# Shaping a nanobody against the trigger factor FKBP domain

Our target is the FKBP-type prolyl isomerase domain of trigger factor, a bacterial chaperone, from Protochlamydia amoebophila. The site is a strand of mixed hydrophobic and charged residues, together with neighboring loops and a helix.

Here is the target: GDFINVDVTILEETPRLIIDNQRTQVNQSGLPSWIQEKVIGLNAGASAEGMTQPNEKFPDPDFKSVPFRVTVKTIWQGNMP

And here is our starting nanobody: QVQLVESGGGLVQAGGSLRLSCAASGRTISDDAVAWFRRAPGKEREFVAAILSLIDFTYYTDSVKGRFTISRDHAKNTVSLQMNSLRPEDTAVYYCAASRVFRTGDTAYDSWGQGTRVTVSA

Predicted starting complex, target first:
Amino acid sequence: GDFINVDVTILEETPRLIIDNQRTQVNQSGLPSWIQEKVIGLNAGASAEGMTQPNEKFPDPDFKSVPFRVTVKTIWQGNMP
Amino acid sequence: QVQLVESGGGLVQAGGSLRLSCAASGRTISDDAVAWFRRAPGKEREFVAAILSLIDFTYYTDSVKGRFTISRDHAKNTVSLQMNSLRPEDTAVYYCAASRVFRTGDTAYDSWGQGTRVTVSA
């Protein structure tokens, strides 16, 4: 599948970048499913917003769901650097 | 402001396992990207694995995928690296590092531990 580069930002009072320009494959990624579903179908430059979800595998009892934005910076067809 | 201390290194035969821990003090690292890097003799420091617990994100360099697992301790100020199926080429000093933003390059990380030595014998 295609590769994309994404930013992920937490939308607190002062938005905070937490992942900077990370290359990932659209249907195969280290990104959580709840971020992956937001990037499906987006064009380069597009963003989607949602709420963070807890880590089901290793739950944090202090977890609090917060708004996030994922932005597709670039889209690469095939294996481009 | 944050102090990182690695532990769990040692000598192990190929095929064996080790579990490294990175304990943080001075402040909570629950919102940080925490990464393991390693340096083999004569080589530059290379990225191994990272976790960003805030969003359930883990990332591994290709040579360790399927063999290493990074996780956060329930104490929330400790990150662990479970290393299985170890190979002699995994021999290195392993460093824990923290940053507010995830990247695979070591220059993005401003807090570093002193390192723990892992030796994998044939």

Numbering runs sequentially along each chain, without an antibody scheme. Every structure and outcome here comes from computed predictions, not measurements.

At the outset, the binder's CDR2 gathers hydrophobic side chains around target I18 and I19. CDR3 follows the same strand, with binder F102 bonded to the backbone of target I18. On either side, binder D31 and R103 form salt bridges with target R16 and D20, respectively.

## Trial 1: S53P and F57Y

We begin in CDR2 with S53P and F57Y. S53 has no steady partner, while F57 rests against target I19, G30 and L31. Binding-wise, the variant is predicted to be improved, and it becomes the current lead.

The pose shifts. P53 meets target I18, and Y57 lies among target P32, W34, P54 and N55, hydrogen-bonding to W34 and the P54 backbone. Proline may steady the loop in a useful shape, though this trial cannot divide the credit.

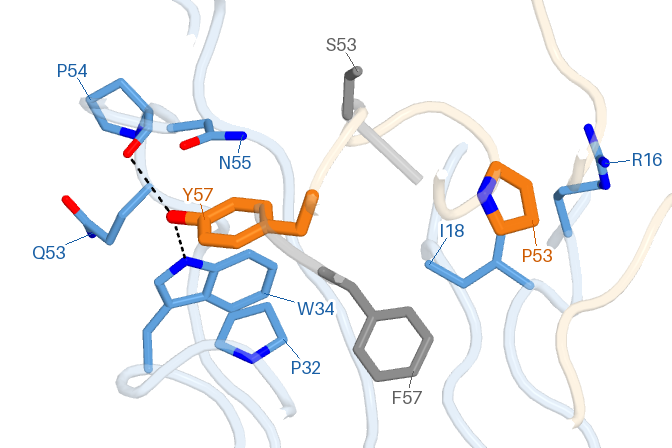
S53P and F57Y, with old side chains gray, new ones orange, and target residues including I18, P32 and W34 blue. Throughout, dashed lines are the polar contacts of just the one model drawn; the description keeps to bonds found in a majority of the models.

## Trial 2: Y59F and T104A

Y59F and T104A each remove a hydroxyl. Y59 touches target G30 and L31, while T104 lies against target Q22 and makes a backbone hydrogen bond there. The variant shows greatly reduced predicted binding, so we keep the current lead.

No reliable pose emerges, so contacts cannot explain the loss or assign the blame.

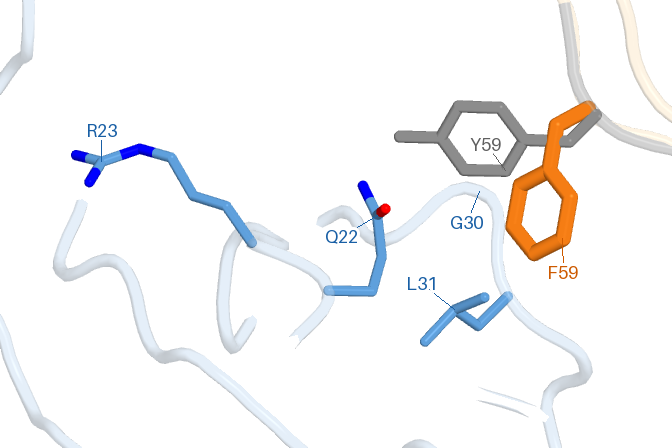
Y59F, laid onto the earlier pose, near target Q22, G30 and L31.

## Trial 3: D31Q and R103N

Next come D31Q in CDR1 and R103N in CDR3. D31 now has a backbone hydrogen bond with target R16. R103 engages target D20 through both charge and backbone, and touches Q22. Evaluated for its effect on predicted binding, the pair is favorable, and both substitutions carry forward.

Q31 keeps the backbone bond, and N103 bonds to the backbone of target D20 and N21. Binder Y57 loses its hydrogen bonds. The salt bridge appears dispensable, and a short amide may suit this spot, though either substitution could supply the gain.

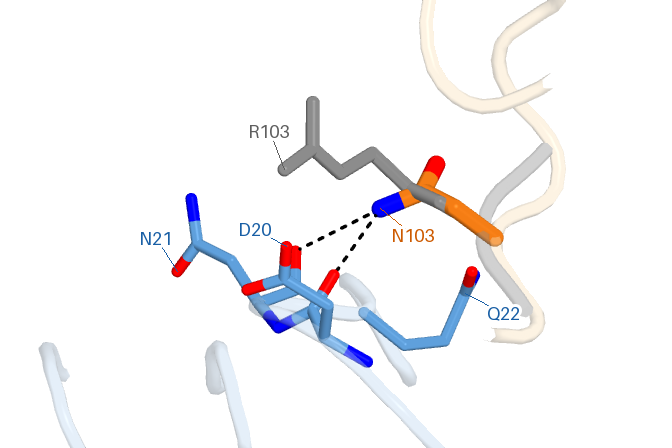
R103N beside target D20, N21 and Q22.

## Trial 4: R100N

R100N replaces an arginine that lies against target R16, making a backbone hydrogen bond but bringing like charges close. A quick look at the prediction: it seems binding-neutral, and R100 stays.

N100 keeps only the backbone bond. Perhaps relief from repulsion and loss of packing cancel out.

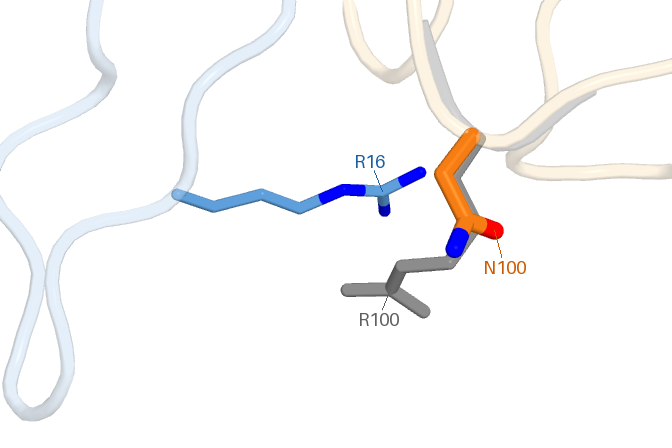
R100N next to target R16.

## Trial 5: T58Q

T58Q lengthens a CDR2 residue that only grazes target G30. In terms of predicted binding, the variant is improved, and it becomes the current lead.

Q58 reaches target F58, while binder Y57 gains hydrogen bonds to target W34 and the Q53 backbone. Glutamine's extra reach probably lets CDR2 engage this target loop more fully.

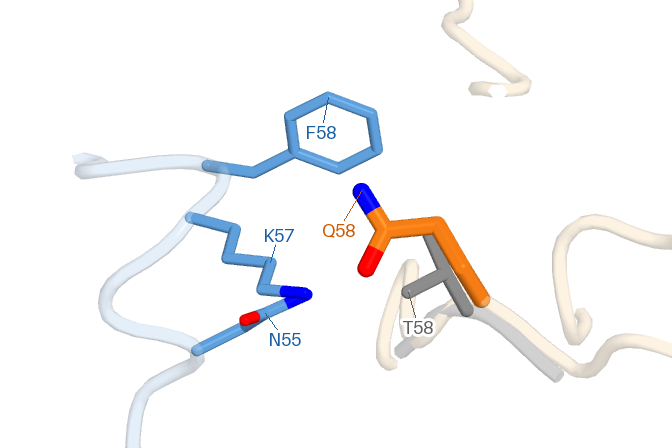
T58Q with target N55, K57 and F58.

## Trial 6: D32E and Y59M

Now consider D32E and Y59M. D32 forms a salt bridge with target R16, and Y59 covers target G30 and L31. The variant shows reduced binding in the model, and we set it aside.

E32 hardly reaches target R16, and M59 moves to target L31 and P32. Keeping the charge does not keep the salt bridge, probably because length matters too. Losing the aromatic ring may also contribute.

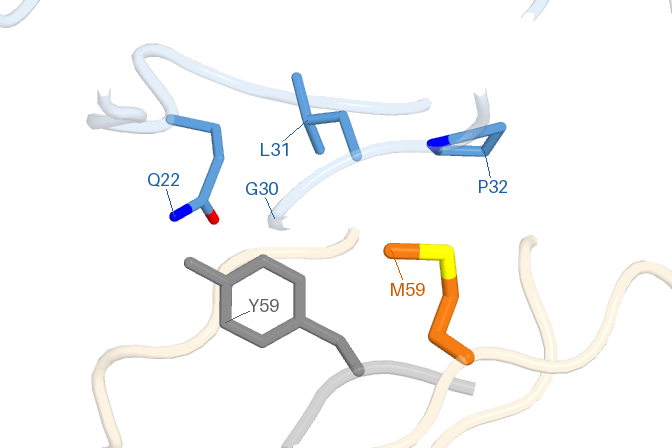
Y59M near target G30, L31 and P32.

## Trial 7: Y57W

Y57W enlarges the ring that sits among target P32, W34, P54 and N55, where tyrosine hydrogen-bonds to W34 and the loop backbone. For its effect on predicted binding, the call is neutral, so tyrosine stays.

W57 touches target L31, P32 and N55 and bonds to the G30 backbone. This surface seems to accept an aromatic ring in more than one arrangement.

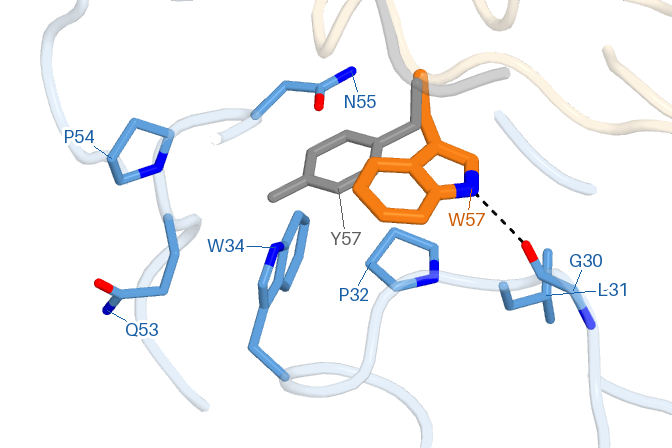
Y57W among target G30, L31, P32, W34 and N55.

## Trial 8: I55R

I55R puts a charge where isoleucine nestles against target I18 and W34. The short verdict: it seems to hurt predicted binding badly, and we drop it.

R55 instead forms a salt bridge with target D60 and touches F63. Binder Q31, L54 and R100 all lose interactions with target R16. The new charge pair apparently cannot repay the lost hydrophobic fit and the disturbance along the strand.

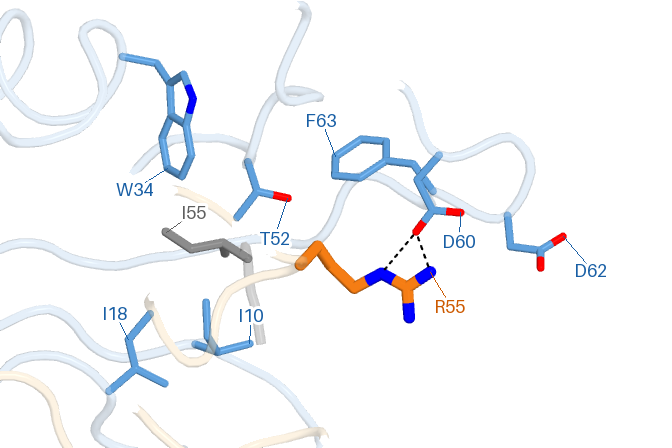
I55R with target I18, W34, D60 and F63.

## Trial 9: P53R and N103D

P53R and N103D introduce opposite charges. P53 sits against target I18, and N103 bonds to the backbone of target D20 and N21. Binding-wise, the variant is predicted to be severely impaired, and the current lead stands.

The pose shifts, with R53 pairing with target D60 and D62 and D103 left without a steady partner. Arginine may draw CDR2 out of place, while aspartate lacks the amide's hydrogen-bond donor and may be repelled by target D20.

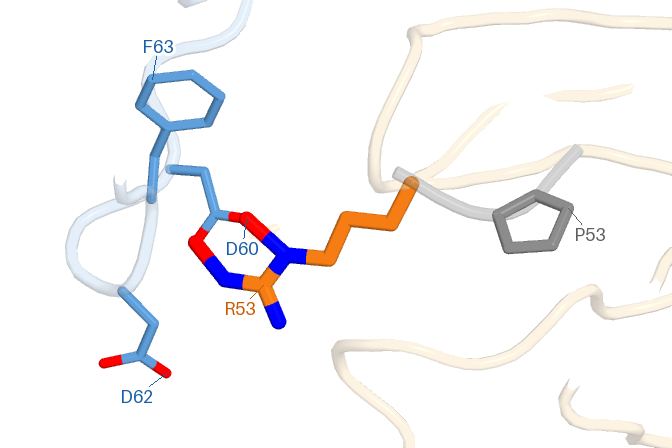
P53R near target D60, D62 and F63, with the old binder laid onto the new pose.

## Trial 10: P53V

P53V changes only the proline that touches target I18, keeping the position small and hydrophobic. The variant shows sharply reduced predicted binding, so proline stays.

The pose shifts, V53 finds no lasting contact, and binder L54 comes off target R16 and I18. Hydrophobicity alone seems insufficient. Proline's constrained backbone probably positions its neighbors.

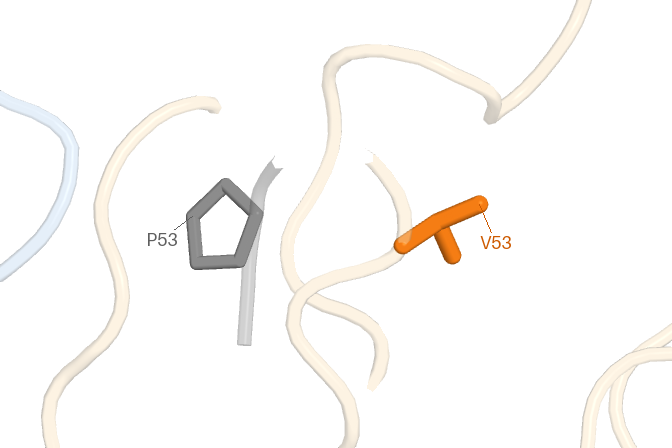
P53V, with the old binder laid onto the new pose and no target residue close enough to draw.

## Trial 11: Y57F

Y57F removes the hydroxyl from the tyrosine that bonds to target W34 and the backbone of Q53 and P54. Judged on computed binding, the call is neutral, and we retain the current lead.

F57 settles against target L31 and P32 without those bonds. Attractive as they look, ring packing appears to be enough in this setting.

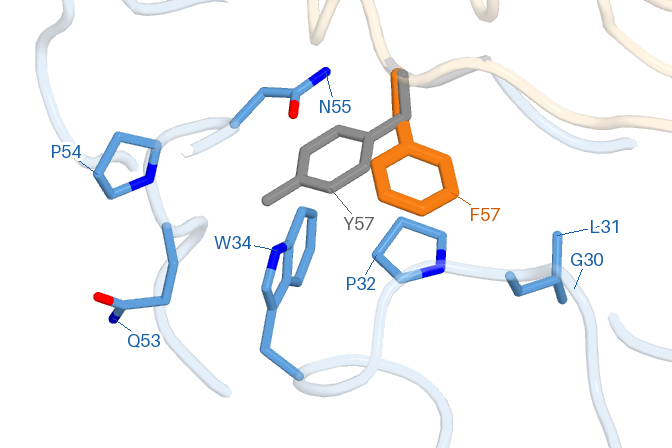
Y57F beside target L31, P32, W34 and P54.

## Trial 12: D56G and Y57W

Here D56G accompanies Y57W. D56 touches target F58 and has a backbone hydrogen bond with target N55, while Y57 occupies its patch by target P32 and W34. A quick reading of the model: the pair seems binding-neutral, and neither is adopted.

G56 preserves the backbone bond, and W57 covers much the same surface as tyrosine. The aspartate side chain therefore seems dispensable, at least alongside tryptophan.

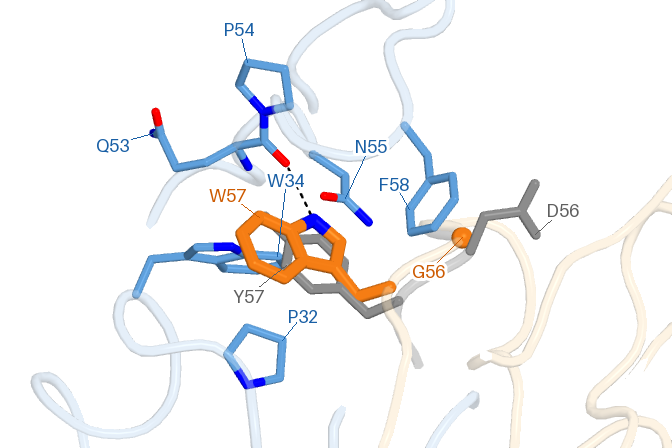
D56G and Y57W with target P32, W34, N55 and F58.

## Trial 13: D56W and N103L

D56W and N103L put hydrophobic groups in place of the aspartate by target N55 and F58 and the amide bonded to target D20 and N21. As for predicted binding, the variant is greatly impaired, and we discard it.

W56 keeps the backbone bond and reaches target D60 and F63. L103 touches target D20 without hydrogen bonding, and binder L54 leaves target R16 and I18. Bulk at 56, the missing amide at 103, or both could be responsible.

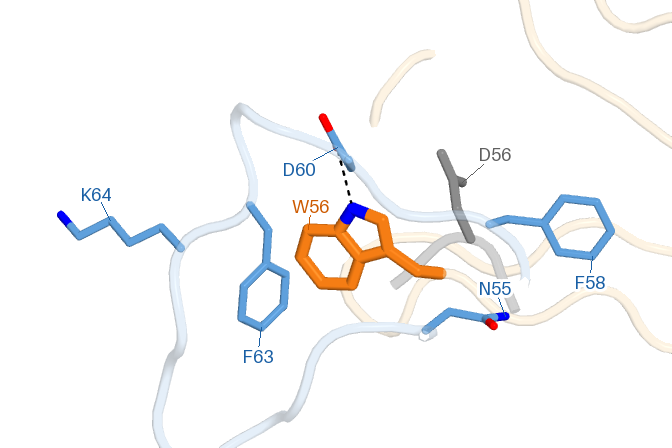
D56W near target N55, F58, D60 and F63.

## Trial 14: Y57F and F102L

This trial combines Y57F with F102L. Y57 lies by target P32 and W34. F102 pairs its backbone with target I18 and D20 and lays its ring against I19 and Q22. The variant shows much weaker modelled binding and is not kept.

L102 retains the backbone pairing but loses the side-chain contacts. The pose shifts, and F57 moves toward target I19 and Q22. Since Y57F alone is neutral, the likely cause is losing the ring at 102, possibly compounded by the combination.

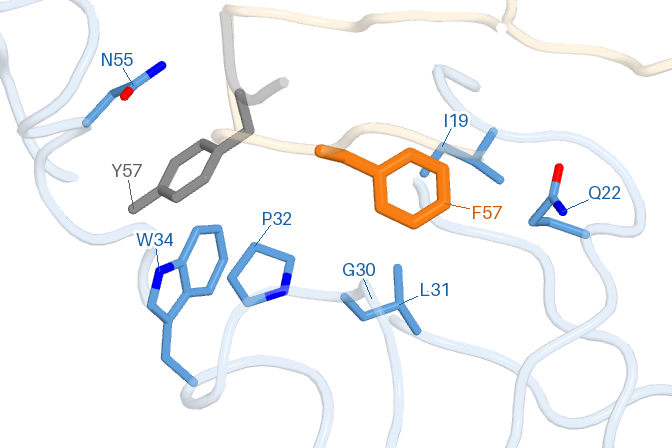
Y57F with target I19, Q22, G30 and L31.

## Trial 15: P53K and F102H

P53K and F102H alter the proline on target I18 and the ring on target I19 and Q22. In brief, the pair seems to hurt predicted binding a great deal, and the current lead remains.

H102 keeps the backbone pairing and the target I19 contact, and hydrogen-bonds to Q22. K53 forms a salt bridge with target D60, while binder L54 loses target I18. Given P53V, losing proline is a plausible cause, though histidine is not tested alone.

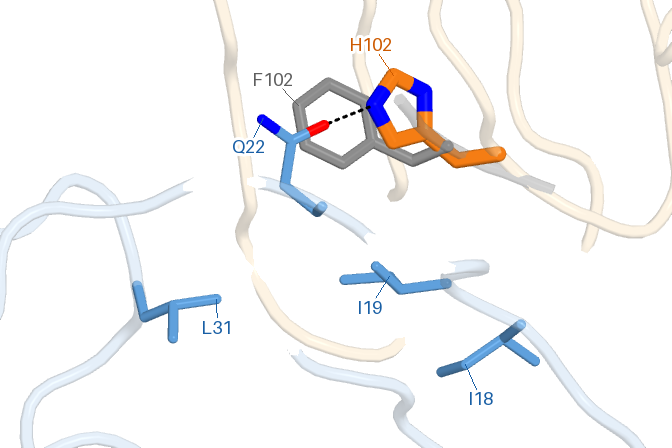
F102H beside target I18, I19 and Q22.

## Trial 16: D56V and N103T

D56V and N103T introduce branched side chains. D56 contacts target N55 and F58, and N103 bonds to the backbone of target D20 and N21. Assessed for predicted binding, the pair is strongly unfavorable, and we leave it behind.

V56 keeps its backbone bond and touches target N55, F58 and D60, but T103 only brushes target D20. Binder Y57 also loses target W34. Threonine may be too short to replace the amide, and valine may distort CDR2.

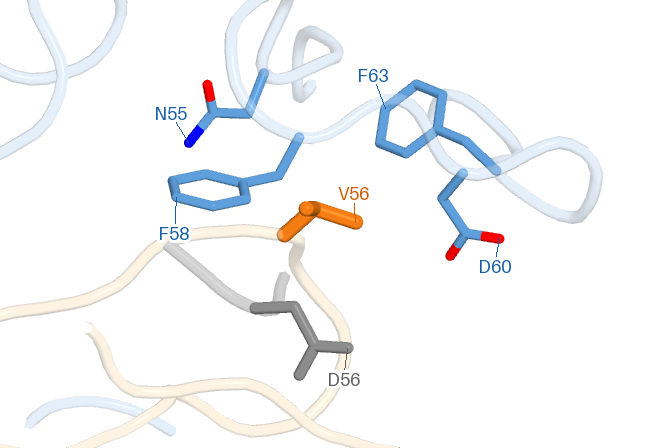
D56V near target N55, F58 and D60.

## What this target wants from a binder

The best design is the one from trial 5, carrying D31Q, S53P, F57Y, T58Q and R103N. It is predicted to bind far better than the start, with a confidently modelled interface.

Here is its sequence: QVQLVESGGGLVQAGGSLRLSCAASGRTISQDAVAWFRRAPGKEREFVAAILPLIDYQYYTDSVKGRFTISRDHAKNTVSLQMNSLRPEDTAVYYCAASRVFNTGDTAYDSWGQGTRVTVSA

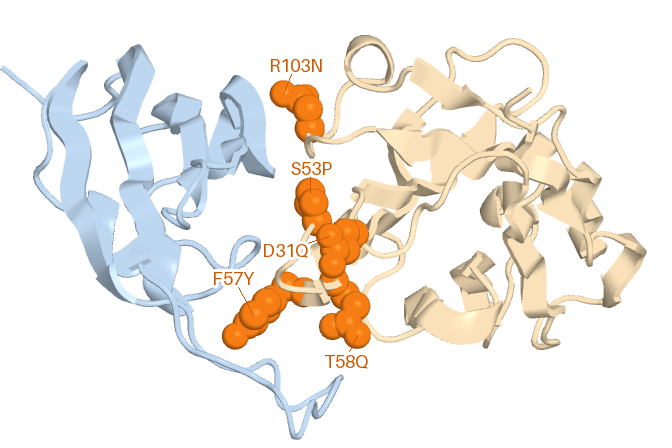
The final complex, with the target pale blue, the binder pale orange, and side chains that differ from the start as orange spheres.

In CDR2, the predictions favor proline at 53, followed by hydrophobic L54 and I55 around target I18. Position 57 accepts tyrosine, phenylalanine or tryptophan, and glutamine at 58 reaches target F58.

In CDR3, they favor backbone pairing along the target strand, with phenylalanine at 102 over target I19 and Q22, and asparagine at 103 bonding to the backbone. Position 100 accepts arginine or asparagine. Binder D32, Y59 and T104 are worth retaining, although the evidence for them, as for 102 and 103, comes from paired substitutions.

The predictions discourage replacing P53 or trading hydrophobic contacts at target I18 for salt bridges with target D60. They also suggest caution with bulky or branched residues at 56. Above all, they favor keeping both loops seated on the target strand from R16 to Q22.